A phenylalanine, set in a short helix among histidine, asparagine and serine side chains, was the most distinctive residue of the site studied here. The target was a cytidyltransferase-like domain-containing protein from Bdelloidea, possibly a single domain of it, and the binder was an antibody Fv. All structures and binding effects described here were computed, not measured.

Target sequence: MHSESTTDLSNLHFNLNSNIGDRDNVVLIMTGALNPIHRGHISIMIKTREHLERVNNFNVIAGYISPTHDDYVRRKLKNELILGRHRIEMCRRAIDEARQQHWLSIDKAECVGKLTFSPIH

Starting Fv: VH: EVQLVESGGDLVKPGGSLKLSCAASRFTFSDYAMSWVRQTPDKRLEWVATIVGIDSYTYYPDSVKGRFTISRDNAKNTLYLQMSSLRSEDTAMYYCARHEYRSLYYWGQGTSVTVSS VL: DVVMTQTPLSLPVSLGDQASISCRSSQSLPQSYGGTYLHWYLQKPGQSPKVLMYKASNRASGVSDRFSGSGSGTDFTLKISRVEAEDLGVYFCSQILNRSATFGAGTKLELK

In silico complex, binder last:
């Protein structure tokens, strides 16, 4: 069960439906506190996409930046916590400032982990 | 090969309404983003609307937002454009197009809409 | 919105000439491994537009190797090595950024 709203899949669907081709489609996911997000986080997403497309011949159709739930971040970072709704807004602004909104989105579903990718069919 | 056939173009008065159809065949329609593009009498091309496979994701330029509605019936392999509050500047040849490579890769033959008093 | 500017708007040629058409975008266009998402269309007289090139430099199926495309960022070029009669018509460049498609005004390739 999501703790808030559903994940915005509009980038995934548009890029999947608008660029089918014959390459394997993948989704790139970055998770973490993102308290707050930095330019380095966006740069890692861009560089990872470029690597996957060039070296592995994948079609990266979407990337998701997923800030973790406040309770997890509070336990880890204590009084340096930025509340989730503010961290989400900072992520949205960072994506827009980097001009990556055509493929990067915020995933509001709570998750734990590291930078990953997943093939889809 | 991909086949797209537009229909429903007509002569209408300003303020009127019209619904265009695009019959799609020879591909899995529900997998593809579809668009309407119009060519005005001066031969310029103008994007009008896009719909992805999920009906909740539609996109419009400001020039038609609120007046035009793109929709699809995946069971009937048909794309629609509902036009209302038509203006003389909406006069154009209307094409449906299927996306590929983030481009409007396949085009139909068009259906003509004239908005005139 | 991304504005696409084509030059020239009219290009008179003789058959056998080399032809070159320029397209400039008001914003840098995104790249992927397979190229920049900038596309070329040809509309022959009495026909609908048809894709000619996709992702700047990739020829659509059935397009002669006389056509080549290049460019990145904001500046793109379409070249025809030897113009033939079937190449005559109007050439459009386009892009789809942020789900918004925009087109150049067109370049009419016509006989002198």
């Amino acid at each position: 069960m999501h703790s808030e709203s559903t994940t915005d899949l509009s980038n995934l669907h548009f890029n999947l439906n608008s660029n089918i081709g014959d390459r394997d489609n993948v989704v790139l996911i970055m998770t973490g506190a993102l308290n707050p997000i930095h330019r380095g986080h966006i740069s890692i997403m861009i560089k990872t996409r470029e690597h996957l497309e060039r070296v592995n011949n994948f079609n990266v159709i979407a990337g998701y930046i997923s800030p973790t739930h406040d309770d997890y971040v509070r336990r880890k970072l204590k009084n340096e916590l930025i509340l989730g709704r503010h961290r989400i807004e900072m992520c949205r602004r960072a994506i827009d400032e980097a001009r990556q909104q055509h493929w990067l989105s915020i995933d509001k579903a709570e998750c734990v982990g590291k930078l990953t990718f997943s093939p889809i069919h | 090969e991909v086949q797209l056939v537009e229909s429903g173009g007509d002569l209408v008065k300003p303020g009127g309404s019209l619904k265009l159809s695009c019959a799609a065949s020879r591909f899995t329609f529900s997998d593809y983003a579809m668009s309407w593009v119009r060519q005005t009498p001066d031969k310029r091309l103008e994007w009008v609307a896009t719909i992805v496979g999920i009906d909740s994701y539609t996109y419009y330029p400001d020039s038609v937002k609120g007046r035009f509605t793109i929709s699809r019936d995946n069971a009937k392999n048909t794309l629609y454009l509902q036009m209302s509050s038509l203006r003389s500047e909406d006069t154009a040849m209307y094409y449906c197009a299927r996306h590929e490579y983030r481009s409007l890769y396949y085009w139909g033959q068009g259906t003509s809409v004239t908005v005139s008093s | 919105d991304v504005v696409m500017t084509q030059t020239p708007l009219s290009l008179p040629v003789s058959l056998g000439d080399q032809a070159s058409i320029s397209c400039r975008s008001s914003q840098s266009l995104p790249q992927s491994y397979g190229g920049t998402y900038l596309h070329w269309y040809l509309q022959k007289p009495g026909q609908s537009p048809k894709v000619l090139m996709y992702k700047a430099s990739n020829r659509a199926s059935g397009v002669s190797d006389r056509f080549s495309g290049s460019g990145s960022g904001t500046d793109f070029t379409l070249k025809i090595s030897r113009v033939e009669a079937e190449d005559l018509g109007v050439y459009f460049c386009s892009q789809i950024l942020n789900r918004s498609a925009t087109f150049g005004a067109g370049t009419k390739l016509e006989l002198k």

Numbering is sequential along each chain rather than by an antibody scheme. Binder residues carry the prefix VH or VL, and unprefixed residues belong to the target. In the starting model, the VH loops lay along the stretch from S10 to I20, which includes that phenylalanine, F14. The VL loops reached S10, N11, F14, E53 and H102. Each candidate was built on and compared with the working design, the best obtained up to that point.

With VH E100Q in place, the binder was predicted to outbind the starting Fv. The CDR-H3 glutamate had packed against I20 and hydrogen-bonded to its backbone. Glutamine kept only the packing in this model, but neighbouring VH Y101 gained a backbone hydrogen bond to I20, and VH Y57 bonded to H13. A neutral amide may have been easier than a carboxylate to bury beside a hydrophobic residue. This candidate became the working design.

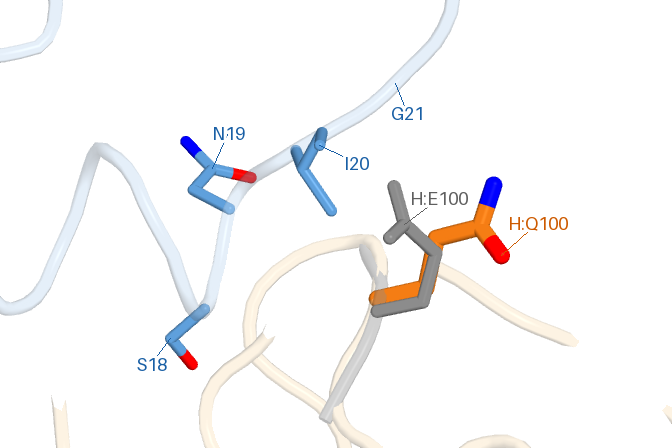
VH E100Q near target S18, N19, I20 and G21, with the old side chain in gray, the new one in orange and target residues in blue. Dashes in these pictures mark polar contacts in a single prediction; only those that persist from model to model count as bonds in the text.

Engineered into the working design, VL I96V preserved predicted binding. The CDR-L3 isoleucine had rested against F14, which the shorter valine scarcely reached. VH A33 and VH T50 moved into contact with the ring, perhaps compensating. The mutation was not retained.

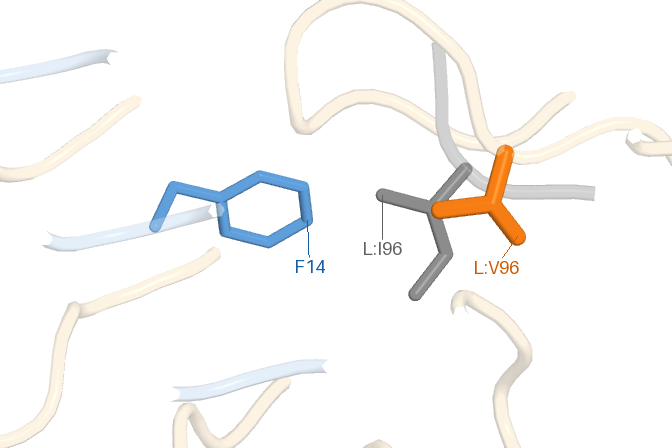
VL I96V beside target F14.

On assessment, VH R102P seemed to hurt predicted binding severely. The CDR-H3 arginine had contacted F14 and N19, hydrogen-bonded to N15 and paired its backbone with that of S18. The proline candidate could not be placed reliably on the target and was discarded. Proline lacks an amide hydrogen and restricts the main chain, so it may have disrupted the pairing with S18.

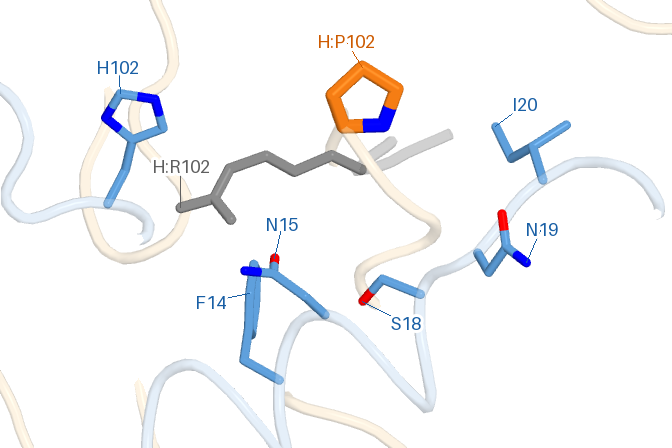
VH R102P with target F14, N15, S18, N19 and I20.

With VH Y32N/V52M in place, the binder was predicted to fall far short of the working design. The CDR-H1 tyrosine had covered I20, and the CDR-H2 valine had fitted against H13, F14 and N17. No dependable complex emerged, so loss of the ring could not be separated from possible crowding by the longer methionine. Neither mutation was kept.

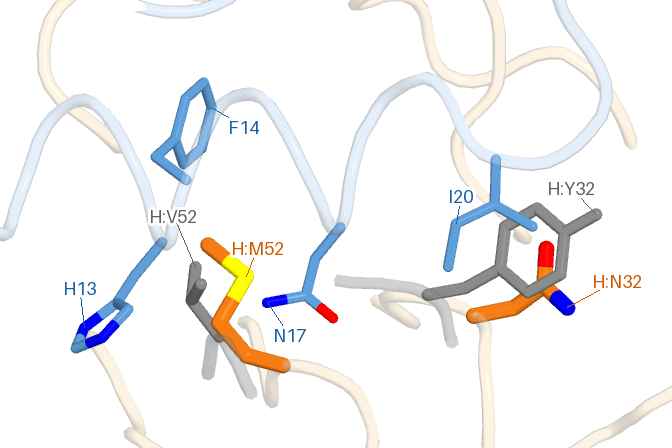
VH Y32N/V52M with target H13, F14, N17 and I20.

Introduced alone, VH Y32F left modelled binding about the same. Phenylalanine packed against I20 as tyrosine had, suggesting that this contact did not need the hydroxyl. The working design kept its tyrosine.

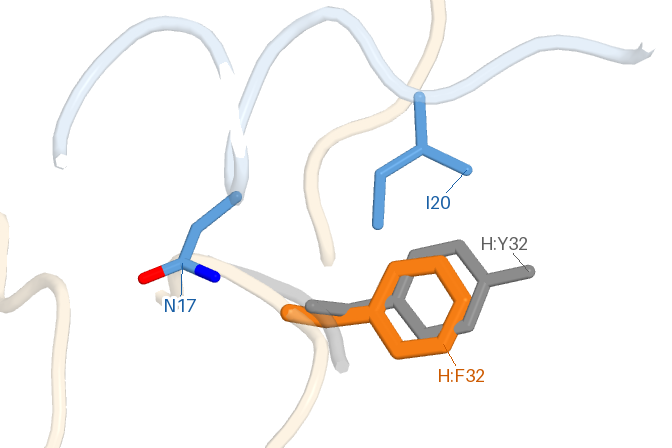
VH Y32F near target N17 and I20.

VH R102H seemed to help binding in the prediction. Histidine preserved the backbone pairing with S18 and the contact with N19. It gave up arginine's contact with F14, packed against N15 instead of bonding to it, and added a hydrogen bond to S18. VH A33 and VH T50 again met F14. A compact, largely neutral ring may have suited this polar stretch better, particularly as the arginine had lain near the like-charged R49 in the starting model. The mutation was carried forward.

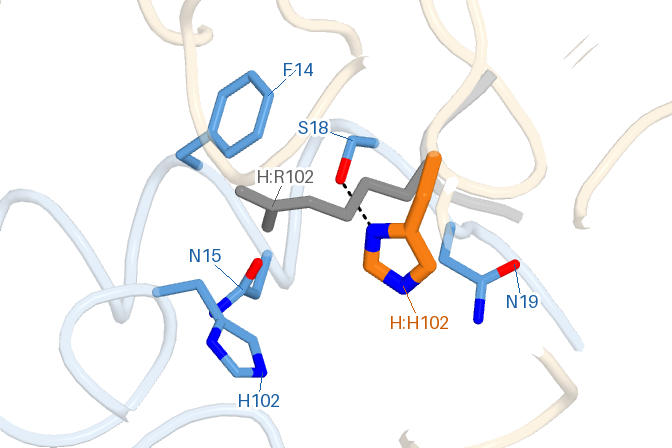
VH R102H with target F14, N15, S18, N19 and H102.

With VL P30T/R99K in place, the binder was predicted to outperform the working design. In CDR-L1, the proline had only grazed target R99, and threonine made no lasting contact. In CDR-L3, lysine retained arginine's hydrogen bond to N11 and its packing on N11 and F14, but let go of S10. Meanwhile, VL Q31 bonded to target Q100, and VL Y33 shifted from E53 onto I46 and R49. Removing the proline may have let CDR-L1 settle differently, although neither mutation was tested alone. Both entered the working design.

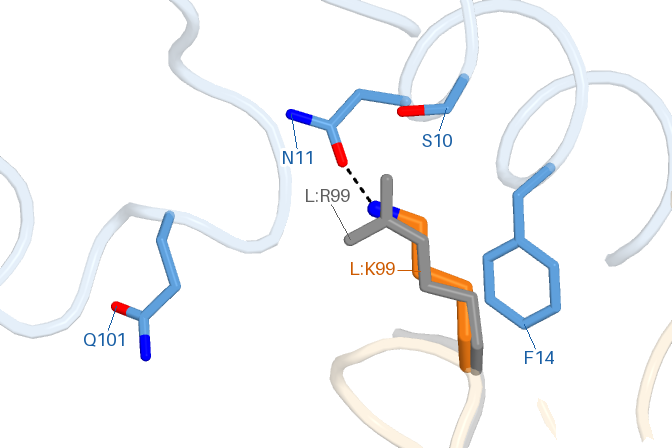
VL R99K with target S10, N11, F14 and Q101.

Engineered in together, VH V52F/VL S32H sharply loosened predicted binding. The valine had sat against H13 and F14, while the CDR-L1 serine had packed against and hydrogen-bonded to E50. The candidate yielded no trustworthy binding geometry and was dropped. Both replacements put a ring where a small side chain had met the target, so either could have caused crowding.

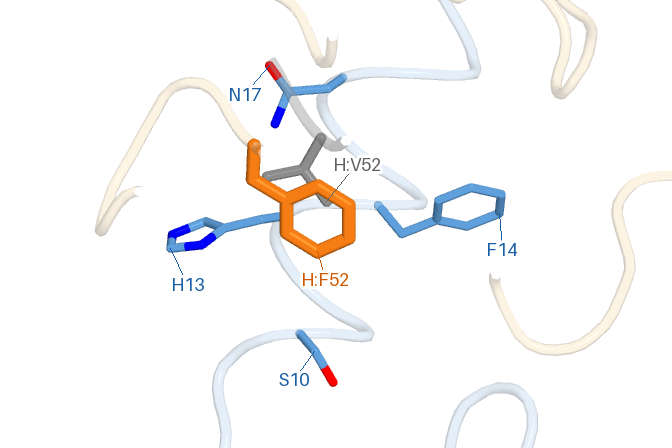
VH V52F with target S10, H13, F14 and N17.

The pair VH Y101H/VL I96L appeared binding-neutral in the model. Histidine maintained tyrosine's backbone hydrogen bond to S18, an interaction that does not directly involve the side chain. Leucine packed against F14, which isoleucine by then only brushed, but this brought no evident net benefit. The pair was not adopted.

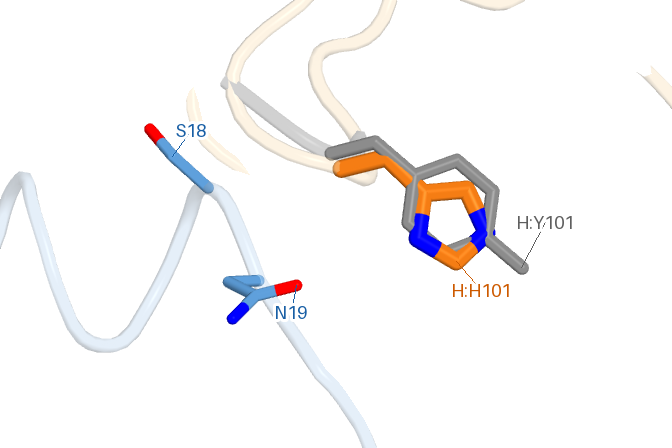
VH Y101H near target S18 and N19.

With VH D31I in place, the binder was predicted to underperform the working design. The CDR-H1 aspartate had hydrogen-bonded to N17 through its backbone, whereas isoleucine hardly met that residue. VH A33 also lost its backbone bond and packing with N17, and VH Y32 slid from I20 to N17. The branched hydrophobic side chain apparently altered how the whole loop sat, and the aspartate was kept.

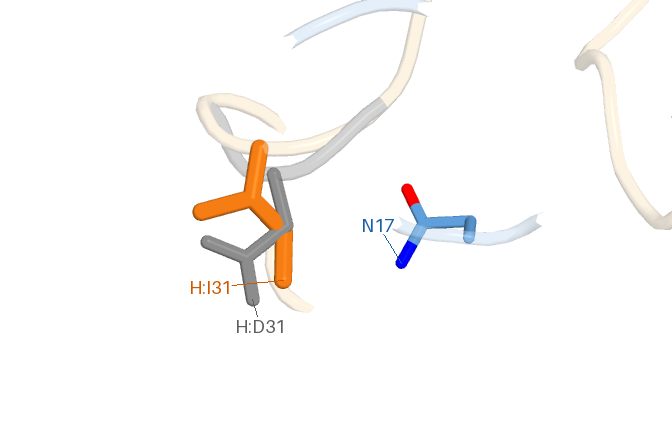
VH D31I near target N17, with the old binder superposed on the new pose.

Placed in the working design, VH Y32W weakened computed binding. Tryptophan lay against N17 instead of I20, and packing was lost between VH A33 and N17, VH T50 and F14, and VH I54 and H13. The larger ring probably did not fit the space that tyrosine and phenylalanine had occupied. It was not carried forward.

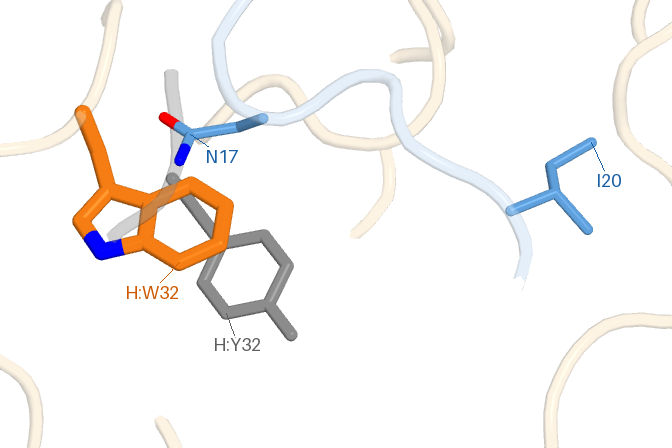
VH Y32W near target N17 and I20.

VH D31Y seemed to hurt predicted binding. Like isoleucine, tyrosine lost the backbone bond to N17, and again VH A33 disengaged from N17 while VH Y32 left I20. Similar changes from differently shaped side chains suggested that a small polar residue here helped keep CDR-H1 in register. The working design was unchanged.

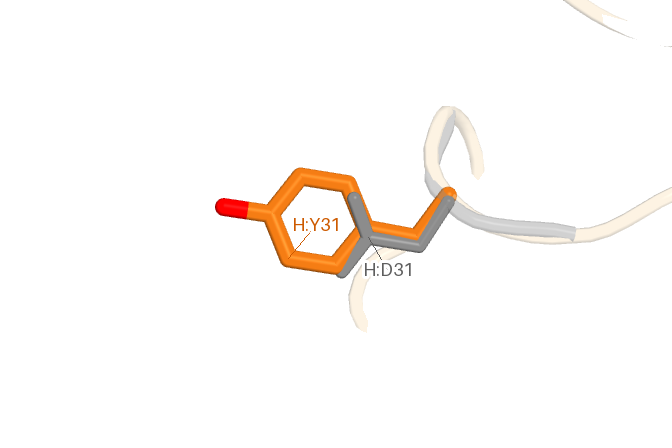
VH D31Y, with the old binder superposed on the new pose and no target residue close enough to be drawn.

With VH Y32V/Y101N in place, the binder was predicted to bind less well than the working design. Valine lost the packing on I20 and only skimmed N17, while asparagine lost the backbone bond to S18. VH A33 also parted from N17. Because the earlier histidine had preserved the S18 bond, a ring at VH position 101 may have supported the loop indirectly, but the effects of these mutations could not be separated. Both were set aside.

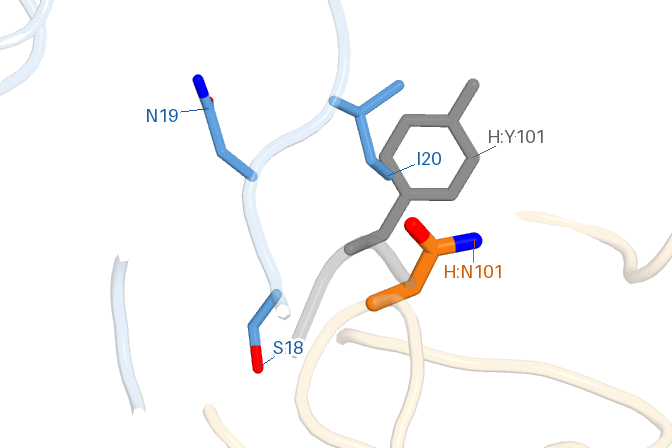
VH Y101N with target S18, N19 and I20.

Introduced together, VH Y32F/G53P greatly loosened modelled binding. The CDR-H2 glycine had hydrogen-bonded to N17 through its backbone, whereas proline packed against H13 instead. Phenylalanine sat against N17 rather than I20, and VH A33 lost its hold on N17. Since VH Y32F alone had been neutral in an earlier working design, the rigid proline, which cannot donate a backbone hydrogen bond, was the likelier cause. The candidate was rejected.

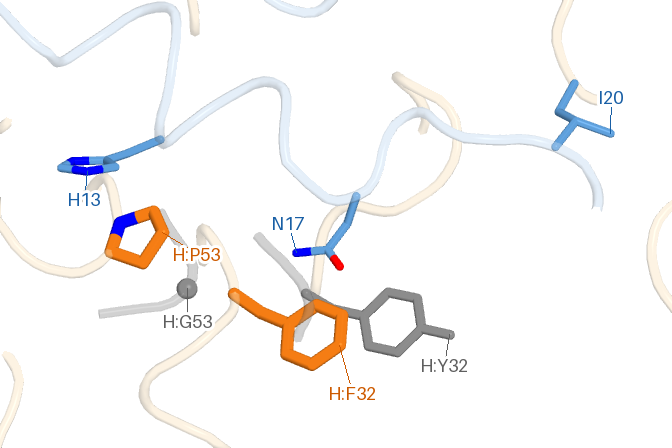
VH Y32F/G53P with target H13, N17 and I20.

The combination VH T50V/VL G34D seemed neutral for predicted binding. In CDR-H2, valine packed against F14 as the similarly shaped threonine had. In CDR-L1, where glycine had only grazed E53, aspartate formed a salt bridge with R49 and a backbone hydrogen bond to E53. It also brought its negative charge close to E53, and the bond between VL Q27 and target R99 was lost, which may have offset the gains. Neither mutation was retained.

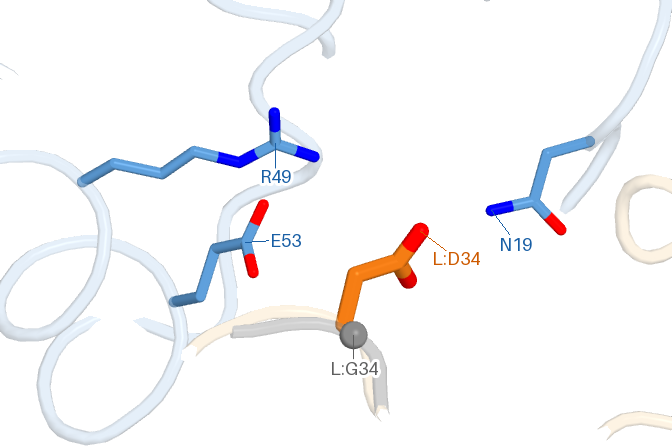
VL G34D with target N19, R49 and E53.

The best design overall carried VH E100Q/R102H and VL P30T/R99K. It was predicted to bind far better than the starting Fv, and its interface was modelled with confidence.

Final Fv: VH: EVQLVESGGDLVKPGGSLKLSCAASRFTFSDYAMSWVRQTPDKRLEWVATIVGIDSYTYYPDSVKGRFTISRDNAKNTLYLQMSSLRSEDTAMYYCARHQYHSLYYWGQGTSVTVSS VL: DVVMTQTPLSLPVSLGDQASISCRSSQSLTQSYGGTYLHWYLQKPGQSPKVLMYKASNRASGVSDRFSGSGSGTDFTLKISRVEAEDLGVYFCSQILNKSATFGAGTKLELK

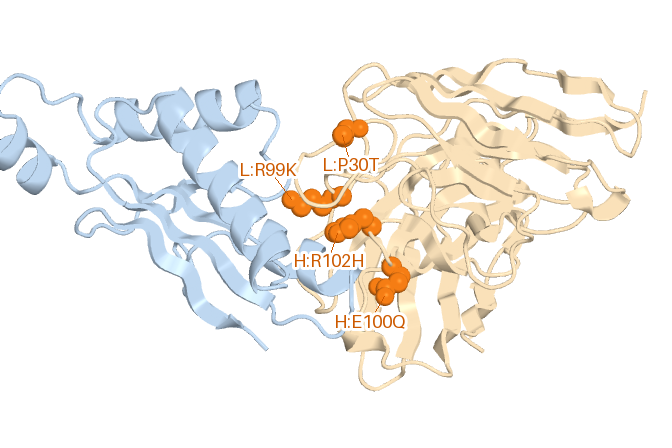
The whole final complex, with the target in pale blue, the binder in pale orange and side chains that differ from the start as orange spheres.

Overall, the predictions favored a binder that held N17 and S18 through its main chain, with VH D31, VH A33 and VH G53 bonding to N17 and VH Y101 and VH H102 to S18. They preferred aspartate at VH 31, tyrosine or phenylalanine at VH 32 against I20, and glutamine and histidine over the original charged residues at VH 100 and 102. F14 was surrounded by compact side chains at VH 33, 50 and 52, together with VH H99 and VL K99, the last also bonding to N11. CDR-L1 completed the interface, with VL S32 at E50, VL Q31 at target Q100, and VL Y33 against I46, R49 and W103.

Conservative changes at VH 50 and VL 96 appeared to be tolerated, and an aspartate between oppositely charged R49 and E53 offered no evident advantage. The predictions argued against proline at VH 102 and probably VH 53, large hydrophobic residues at VH 31, and tryptophan at VH 32. Small residues at VH 32 and larger ones at VH 52 or VL 32 were also disfavored, though only on the evidence of paired mutations.